Side-chain changes in a minibinder against a BPL/LPL catalytic domain-containing protein

The site on this BPL/LPL catalytic domain-containing protein poses a mixed chemical problem. A helix presents small hydrophobic side chains beside a lysine and a glutamate, while an adjoining loop offers a tryptophan and polar backbone groups. A partner must displace water from both kinds of surface at an acceptable cost.

Target sequence: MLTKDFIKDVEELGYGVDNEWPYTLYVETPDDDPDIIVAIDKKKSKPISWHGCTVIPASDAVSLVKLVEEYENTPLEEREEAIASKTLQDYELEELCEAIAKKLLKEYDPNVQVVISQERIHLFEPKWSVPSE

The starting minibinder has 83 residues and meets the site with its third and fourth helices.

Starting sequence: GIEEFLRKLREAIDNLSAEEAAEVAYREFLRVAPEVPSLILLARMGVGVAIQYYNDGKISASDAVQILEGLDAGYQEAVRRAQ

Co-folded model of the target and the binder:
């Protein structure tokens, strides 16, 4: 079960997922001030930690227990799409360009450019750079 | 009321199969339901007991689901009877 599909299934039940944390995924109530229902470790197959479950109906608890168990029983390496199993045709050009831009921002000087054409790929590193007016 | 229901629910989970504990959850919910001010609170407290057993590793996910289904059935029938 992929993490994106788990999130979709939880949201279809009417609950939220907070996936912004590096080590933990949280299933939450749909309120403006959410209560945490379950915390799922992103780096280990377990443990799952169930919190405050007295805030949800029994029918929803049935559904969430089943869904979380399916996700937790998914090996960590199978929870995300394998990059090696994807072909270039599976990506929009914009997605690839965004990934390149993020890598340039993180790992290179701000004025470095990658220029891609059908025949060539060039990395340009400026010797000096000044803003134009 | 609520305290007696929870005590019987815990006793059933400790001593019986999940199927039998789910039946106890159903029956005891309906028995206690006329005495409690909130059916929602009674159901939520029962959910908390079942999930605590599961979180502590004392019952499997499959067992927890059976008990929760029994609680849901008790809640739905109690609501039906109150209409």
């Amino acid at each position: 079960m992929l993490t994106k599909d788990f999130i979709k299934d939880v949201e279809e039940l009417g609950y939220g997922v907070d996936n912004e944390w590096p080590y933990t995924l949280y299933v939450e109530t749909p309120d403006d001030d959410p209560d945490i229902i379950v915390a799922i470790d992103k780096k280990k197959s377990k443990p799952i930690s169930w919190h405050g479950c007295t805030v949800i109906p029994a029918s929803d608890a049935v559904s969430l227990v089943k869904l979380v168990e399916e996700y937790e029983n998914t090996p960590l390496e199978e929870r995300e799409e394998a990059i090696a199993s994807k072909t270039l045709q599976d990506y929009e050009l914009e997605e690839l360009c965004e990934a390149i831009a993020k890598k340039l921002l993180k790992e290179y000087d701000p004025n470095v450019q990658v220029v891609i054409s059908q025949e060539r790929i060039h990395l340009f590193e400026p010797k000096w750079s000044v803003p134009s007016e | 009321g609520i305290e007696e229901f929870l005590r019987k629910l815990r006793e059933a989970i400790d001593n019986l199969s999940a199927e039998e504990a789910a039946e106890v959850a159903y029956r005891e919910f309906l028995r206690v339901a006329p005495e409690v001010p909130s059916l929602i609170l009674l159901a939520r407290m029962g959910v908390g007991v079942a999930i605590q057993y599961y979180n502590d590793g004392k019952i499997s996910a499959s067992d927890a689901v059976q008990i929760l289904e029994g609680l849901d059935a008790g809640y739905q029938e109690a609501v039906r009877r109150a209409q």

All structures here are computed, and every effect on binding is a judgement drawn from a model's rating of the interface, with nothing measured. Each step alters the reference, meaning the best design so far, and is compared with it. Changes are always in the binder and carry forward only where stated.

1. The change is Y to L at position 54, in helix 3. The tyrosine rests against target W50, V65 and E69 and hydrogen-bonds to that glutamate. Predicted affinity rises sharply, and the variant becomes the reference. Leucine keeps target W50 and V65 but gives up E69, while binder I51 loses contact with target C53. A compact nonpolar group probably fits well enough to outweigh the lost hydrogen bond.

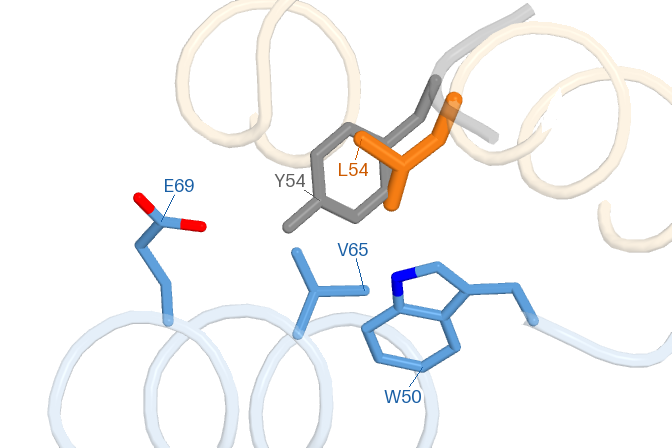
Y to L at position 54, with the old side chain in gray, the new one in orange, and target W50, V65 and E69 in blue. In every panel, a dashed line is a polar contact in that particular model; the discussion ignores those that don't recur across predictions.

2. V to L at position 47 alters a helix 3 residue that touches target A58. The variant is predicted to bind far worse. No reliable bound arrangement emerges, possibly because leucine reaches too far for the space beside the alanine.

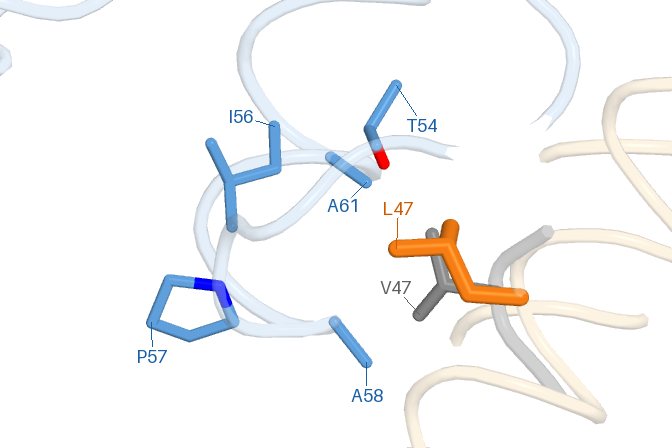
V to L at position 47, with target T54, I56, P57, A58 and A61.

3. This step combines R to K at position 44, V to L at position 47 and E to K at position 69. On the target, the arginine touches T54 and V55, the valine meets A58, and the glutamate contacts V62 and forms a salt bridge with K66. The combination scores far below the reference. Its placement is uncertain. The lysine at 69 could repel target K66, but the change at 47 is damaging by itself, so neither lysine can be judged separately.

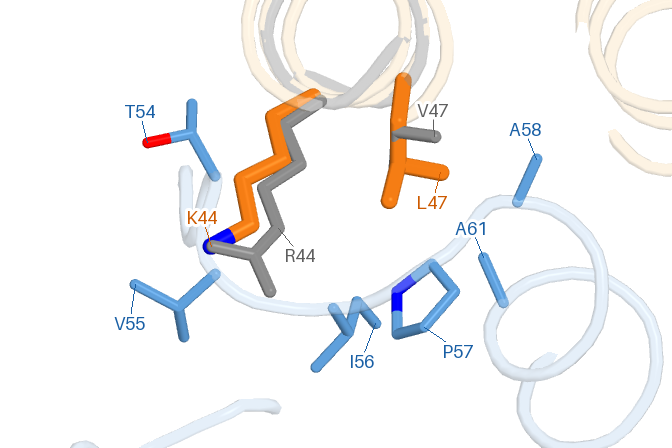
R to K at position 44 and V to L at position 47, overlaid on the reference pose, with target T54 through A58 and A61.

4. V to F at position 65 replaces a helix 4 valine lying against target V65 and K66. The modelled interface deteriorates severely. The binder has no dependable position, suggesting that the ring is too bulky to fit between the helices.

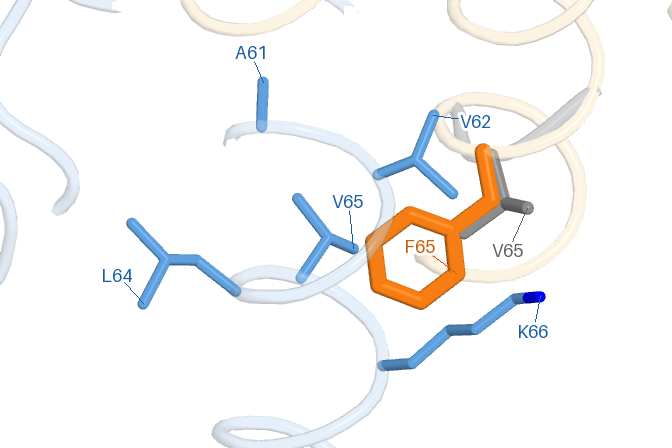
V to F at position 65, overlaid on the reference pose, near target V62, V65 and K66.

5. V to L at position 65 acts on the same contact with target V65 and K66. Predicted affinity falls steeply. Leucine keeps both partners and adds target V62, while binder L68 loses V62 and binder R44 gains target P57. The larger residue may disturb its neighbours' packing, so an added contact need not mean a better fit.

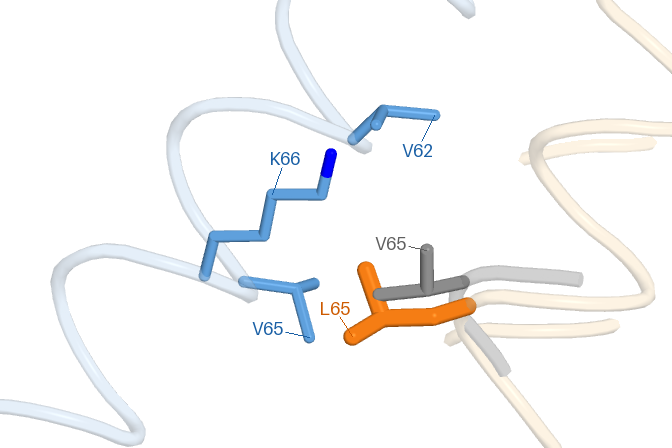
V to L at position 65, with target V62, V65 and K66.

6. A to R at position 61 replaces a helix 4 alanine that touches target E69. The change is predicted to impair binding greatly. Although arginine could in principle pair with that glutamate, no convincing complex results, perhaps for lack of room.

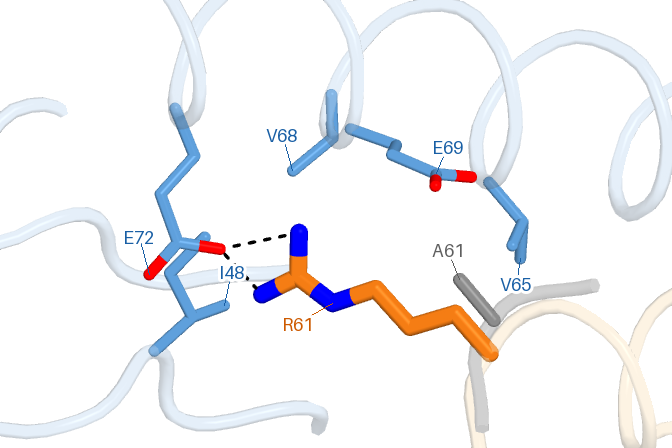
A to R at position 61, with target I48, V65, V68, E69 and E72.

7. A to I at position 61 substitutes a branched hydrocarbon for the methyl group beside target E69. This variant scores far below the reference. Its binding geometry is unresolved. Since charged and nonpolar replacements fare alike, size is the likely constraint.

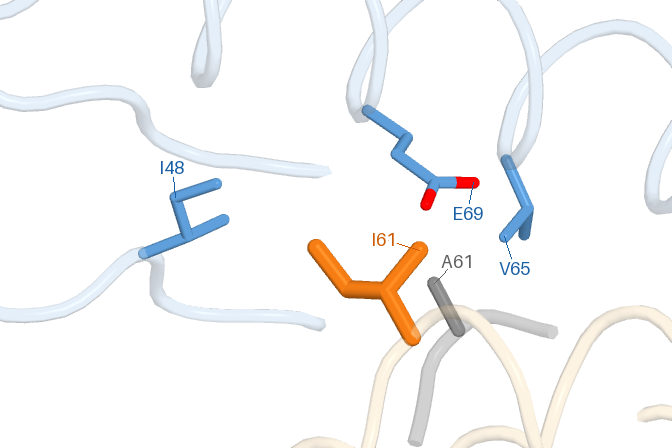
A to I at position 61, with target I48, V65 and E69.

8. N to L at position 55 changes a helix 3 residue that leans on target W50 and hydrogen-bonds to its backbone. The design is predicted to bind much worse. Its contacts cannot be assigned with confidence, but leucine has no way to make that bond and may leave a backbone group covered and unpaired.

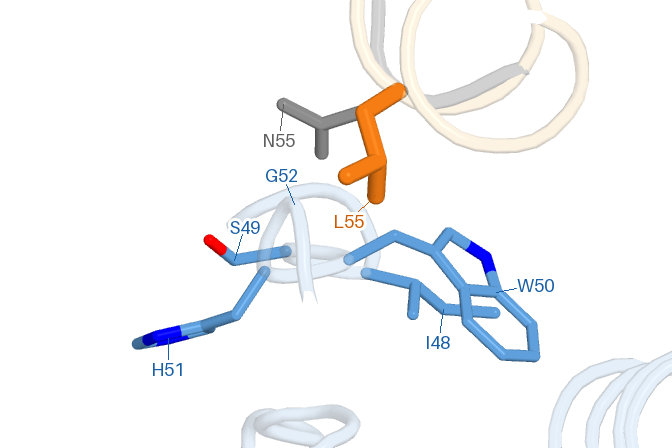
N to L at position 55, overlaid on the reference pose, with target I48 through G52.

9. Three changes come together: E to Q at position 35, R to E at position 44 and L to I at position 71. The glutamate, in helix 2, has no steady target partner, the arginine touches target T54 and V55, and the leucine grazes target A58. The modelled interface improves, and all three enter the reference. Binder E44 retains only target V55, Q35 still lacks a lasting contact, and I71 just brushes target A58. These contacts do not explain the gain, and no single change can be credited.

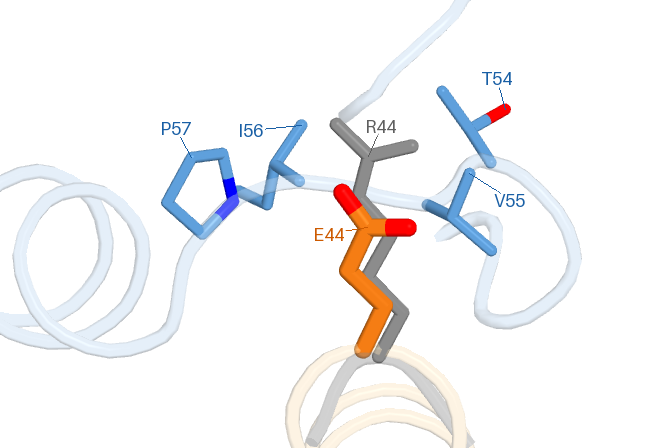
R to E at position 44, with target T54, V55, I56 and P57.

10. V to L at position 47 is applied to the updated reference, where valine still meets target A58. Predicted affinity falls heavily. Again the binder cannot be placed reliably, suggesting that the changes at 44 and 71 have opened no extra room.

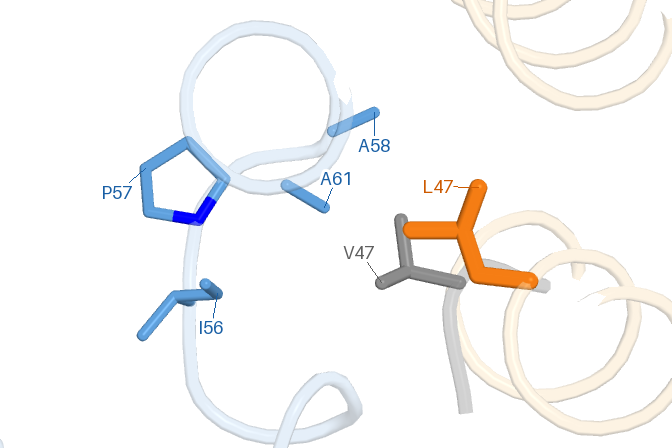
V to L at position 47, with target I56, P57, A58 and A61.

11. N to S at position 55 exchanges the amide bonded to the backbone of target W50 for a hydroxyl. The variant is predicted to bind worse. Serine preserves both the bond and the packing, and binder Q52 gains target G52, so the contacts give no clear cause. Asparagine may simply offer better reach and bonding geometry.

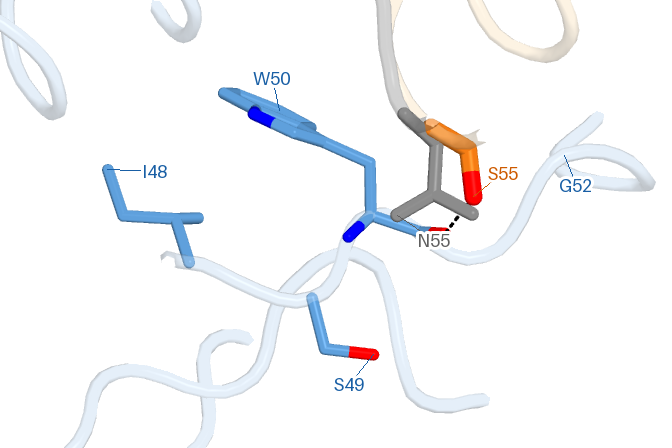
N to S at position 55, with target I48, S49, W50 and G52.

12. I to L at position 51 moves the branch in a helix 3 side chain that now touches target W50 and G52. Predicted affinity is essentially unchanged, and the reference keeps isoleucine. Leucine contacts only target W50, which suggests that covering the tryptophan is this position's main role.

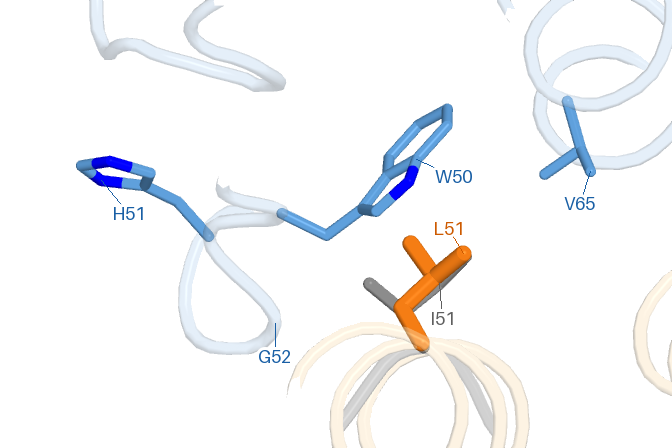
I to L at position 51, with target W50, H51, G52 and V65.

13. V to I at position 47 adds one carbon to the residue facing target A58. The modelled interface deteriorates sharply. No trustworthy pose is found. Isoleucine shares valine's branching near the backbone yet fares like leucine, pointing to excess volume as the probable cause.

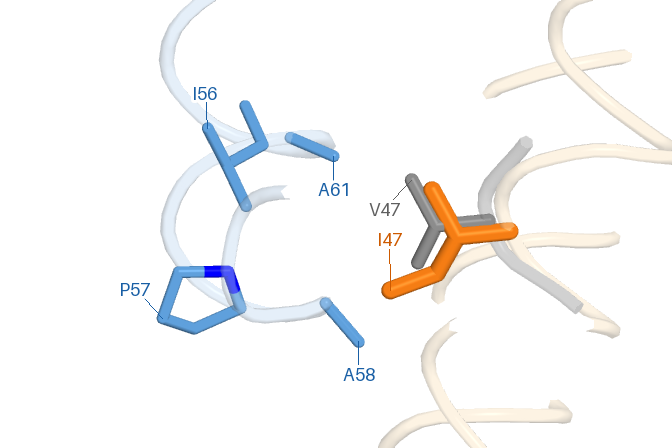
V to I at position 47, with target I56, P57, A58 and A61.

14. L to K at position 54 replaces the leucine seated against target W50 and V65. The result scores far below the reference. Its bound orientation is in doubt. Placing a charge on this nonpolar patch probably costs more than any attraction to target E69 can repay.

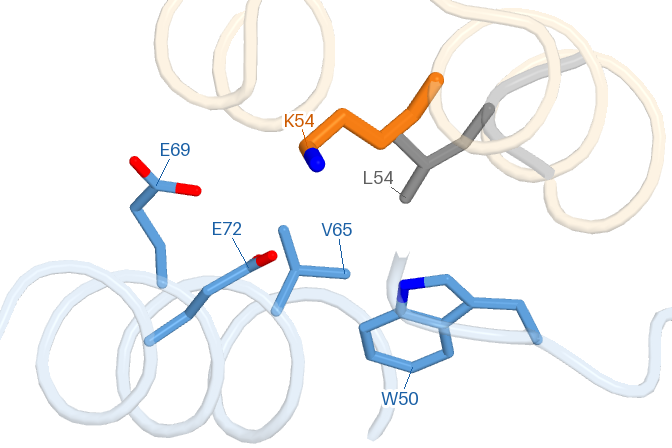
L to K at position 54, with target W50, V65, E69 and E72.

15. L to W at position 68 alters the helix 4 contact with target A61 and V62. The change is predicted to impair binding severely. No well-defined complex appears, plausibly because the broad indole holds the helices apart.

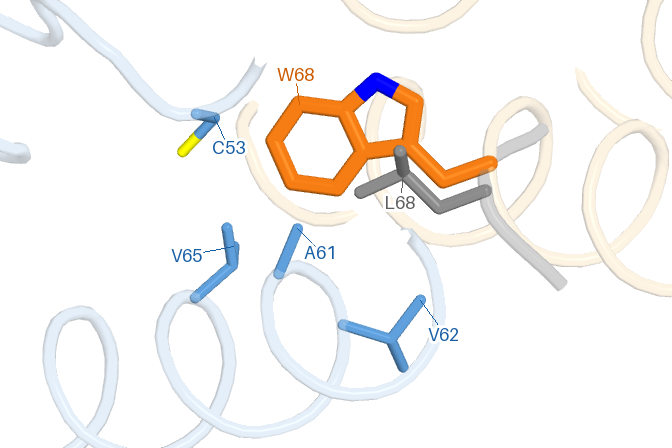
L to W at position 68, with target C53, A61, V62 and V65.

16. E to D at position 69 shortens the acid that touches target V62 and pairs with target K66. Predicted affinity falls markedly. Aspartate stays against the valine but loses the salt bridge, so the negative charge apparently needs glutamate's length to reach the lysine.

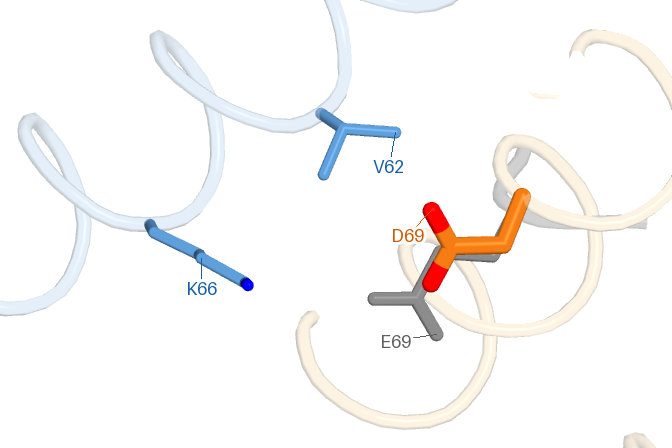
E to D at position 69, with target V62 and K66.

17. A to D at position 43 replaces a helix 3 alanine with no persistent target contact. The variant is predicted to bind better and becomes the reference. Aspartate hydrogen-bonds to the backbone of target A58, binder E44 gains target I56, and binder I71 settles against target A58. That alanine lies at the start of a helix, where backbone NH groups often lack partners, so the carboxylate probably caps the helix and draws this edge closer.

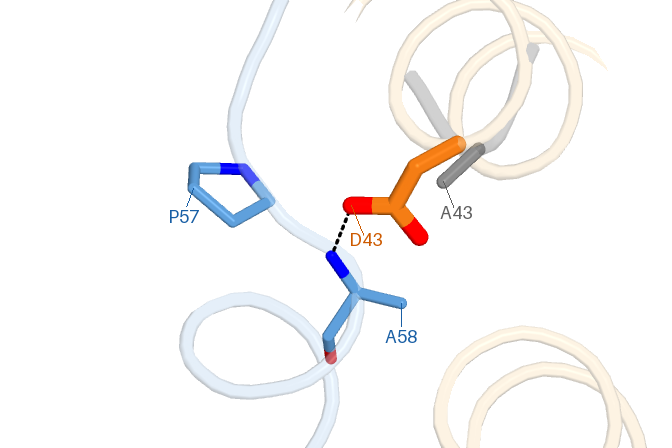
A to D at position 43, with target P57 and A58.

The design from step 17 is the best overall and is predicted to bind far better than the start, with a confidently modelled interface. It carries Q35, D43, E44, L54 and I71.

Final sequence: GIEEFLRKLREAIDNLSAEEAAEVAYREFLRVAPQVPSLILLDEMGVGVAIQYLNDGKISASDAVQILEGIDAGYQEAVRRAQ

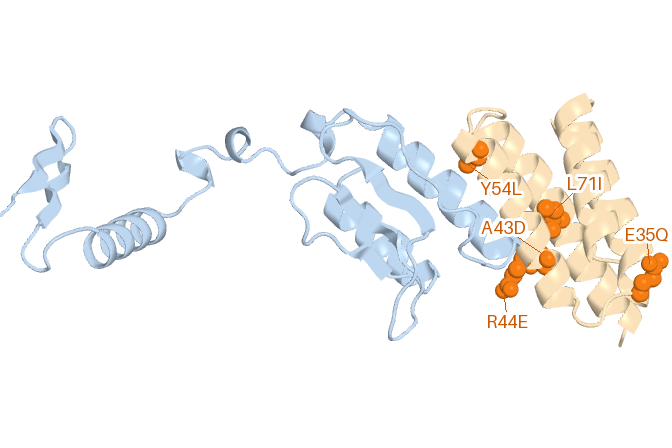
The final complex, with the target in pale blue, the binder in pale orange, and side chains that differ from the start as orange spheres.

For this target, the predictions favor a closely sized hydrophobic centre on binder helices 3 and 4. Leucine at 54 covers target W50 and V65, isoleucine or leucine at 51 meets target W50, and leucine at 68 lies over target A61 and V62. Small residues complete the fit, with valine at binder positions 47 and 65 and alanine at 61.

Around that centre, they favor polar groups of suitable reach: aspartate at 43 for the backbone of target A58, asparagine at 55 for the backbone of target W50, and glutamate at 69 for target K66. Binder E44, I71 and D72 line the target stretch from V55 to S59, though their separate contributions are untested. In the binder, the predictions argue against extra bulk at 47, 61, 65 and 68, tyrosine or lysine at 54, leucine or serine at 55, and a shorter acid at 69.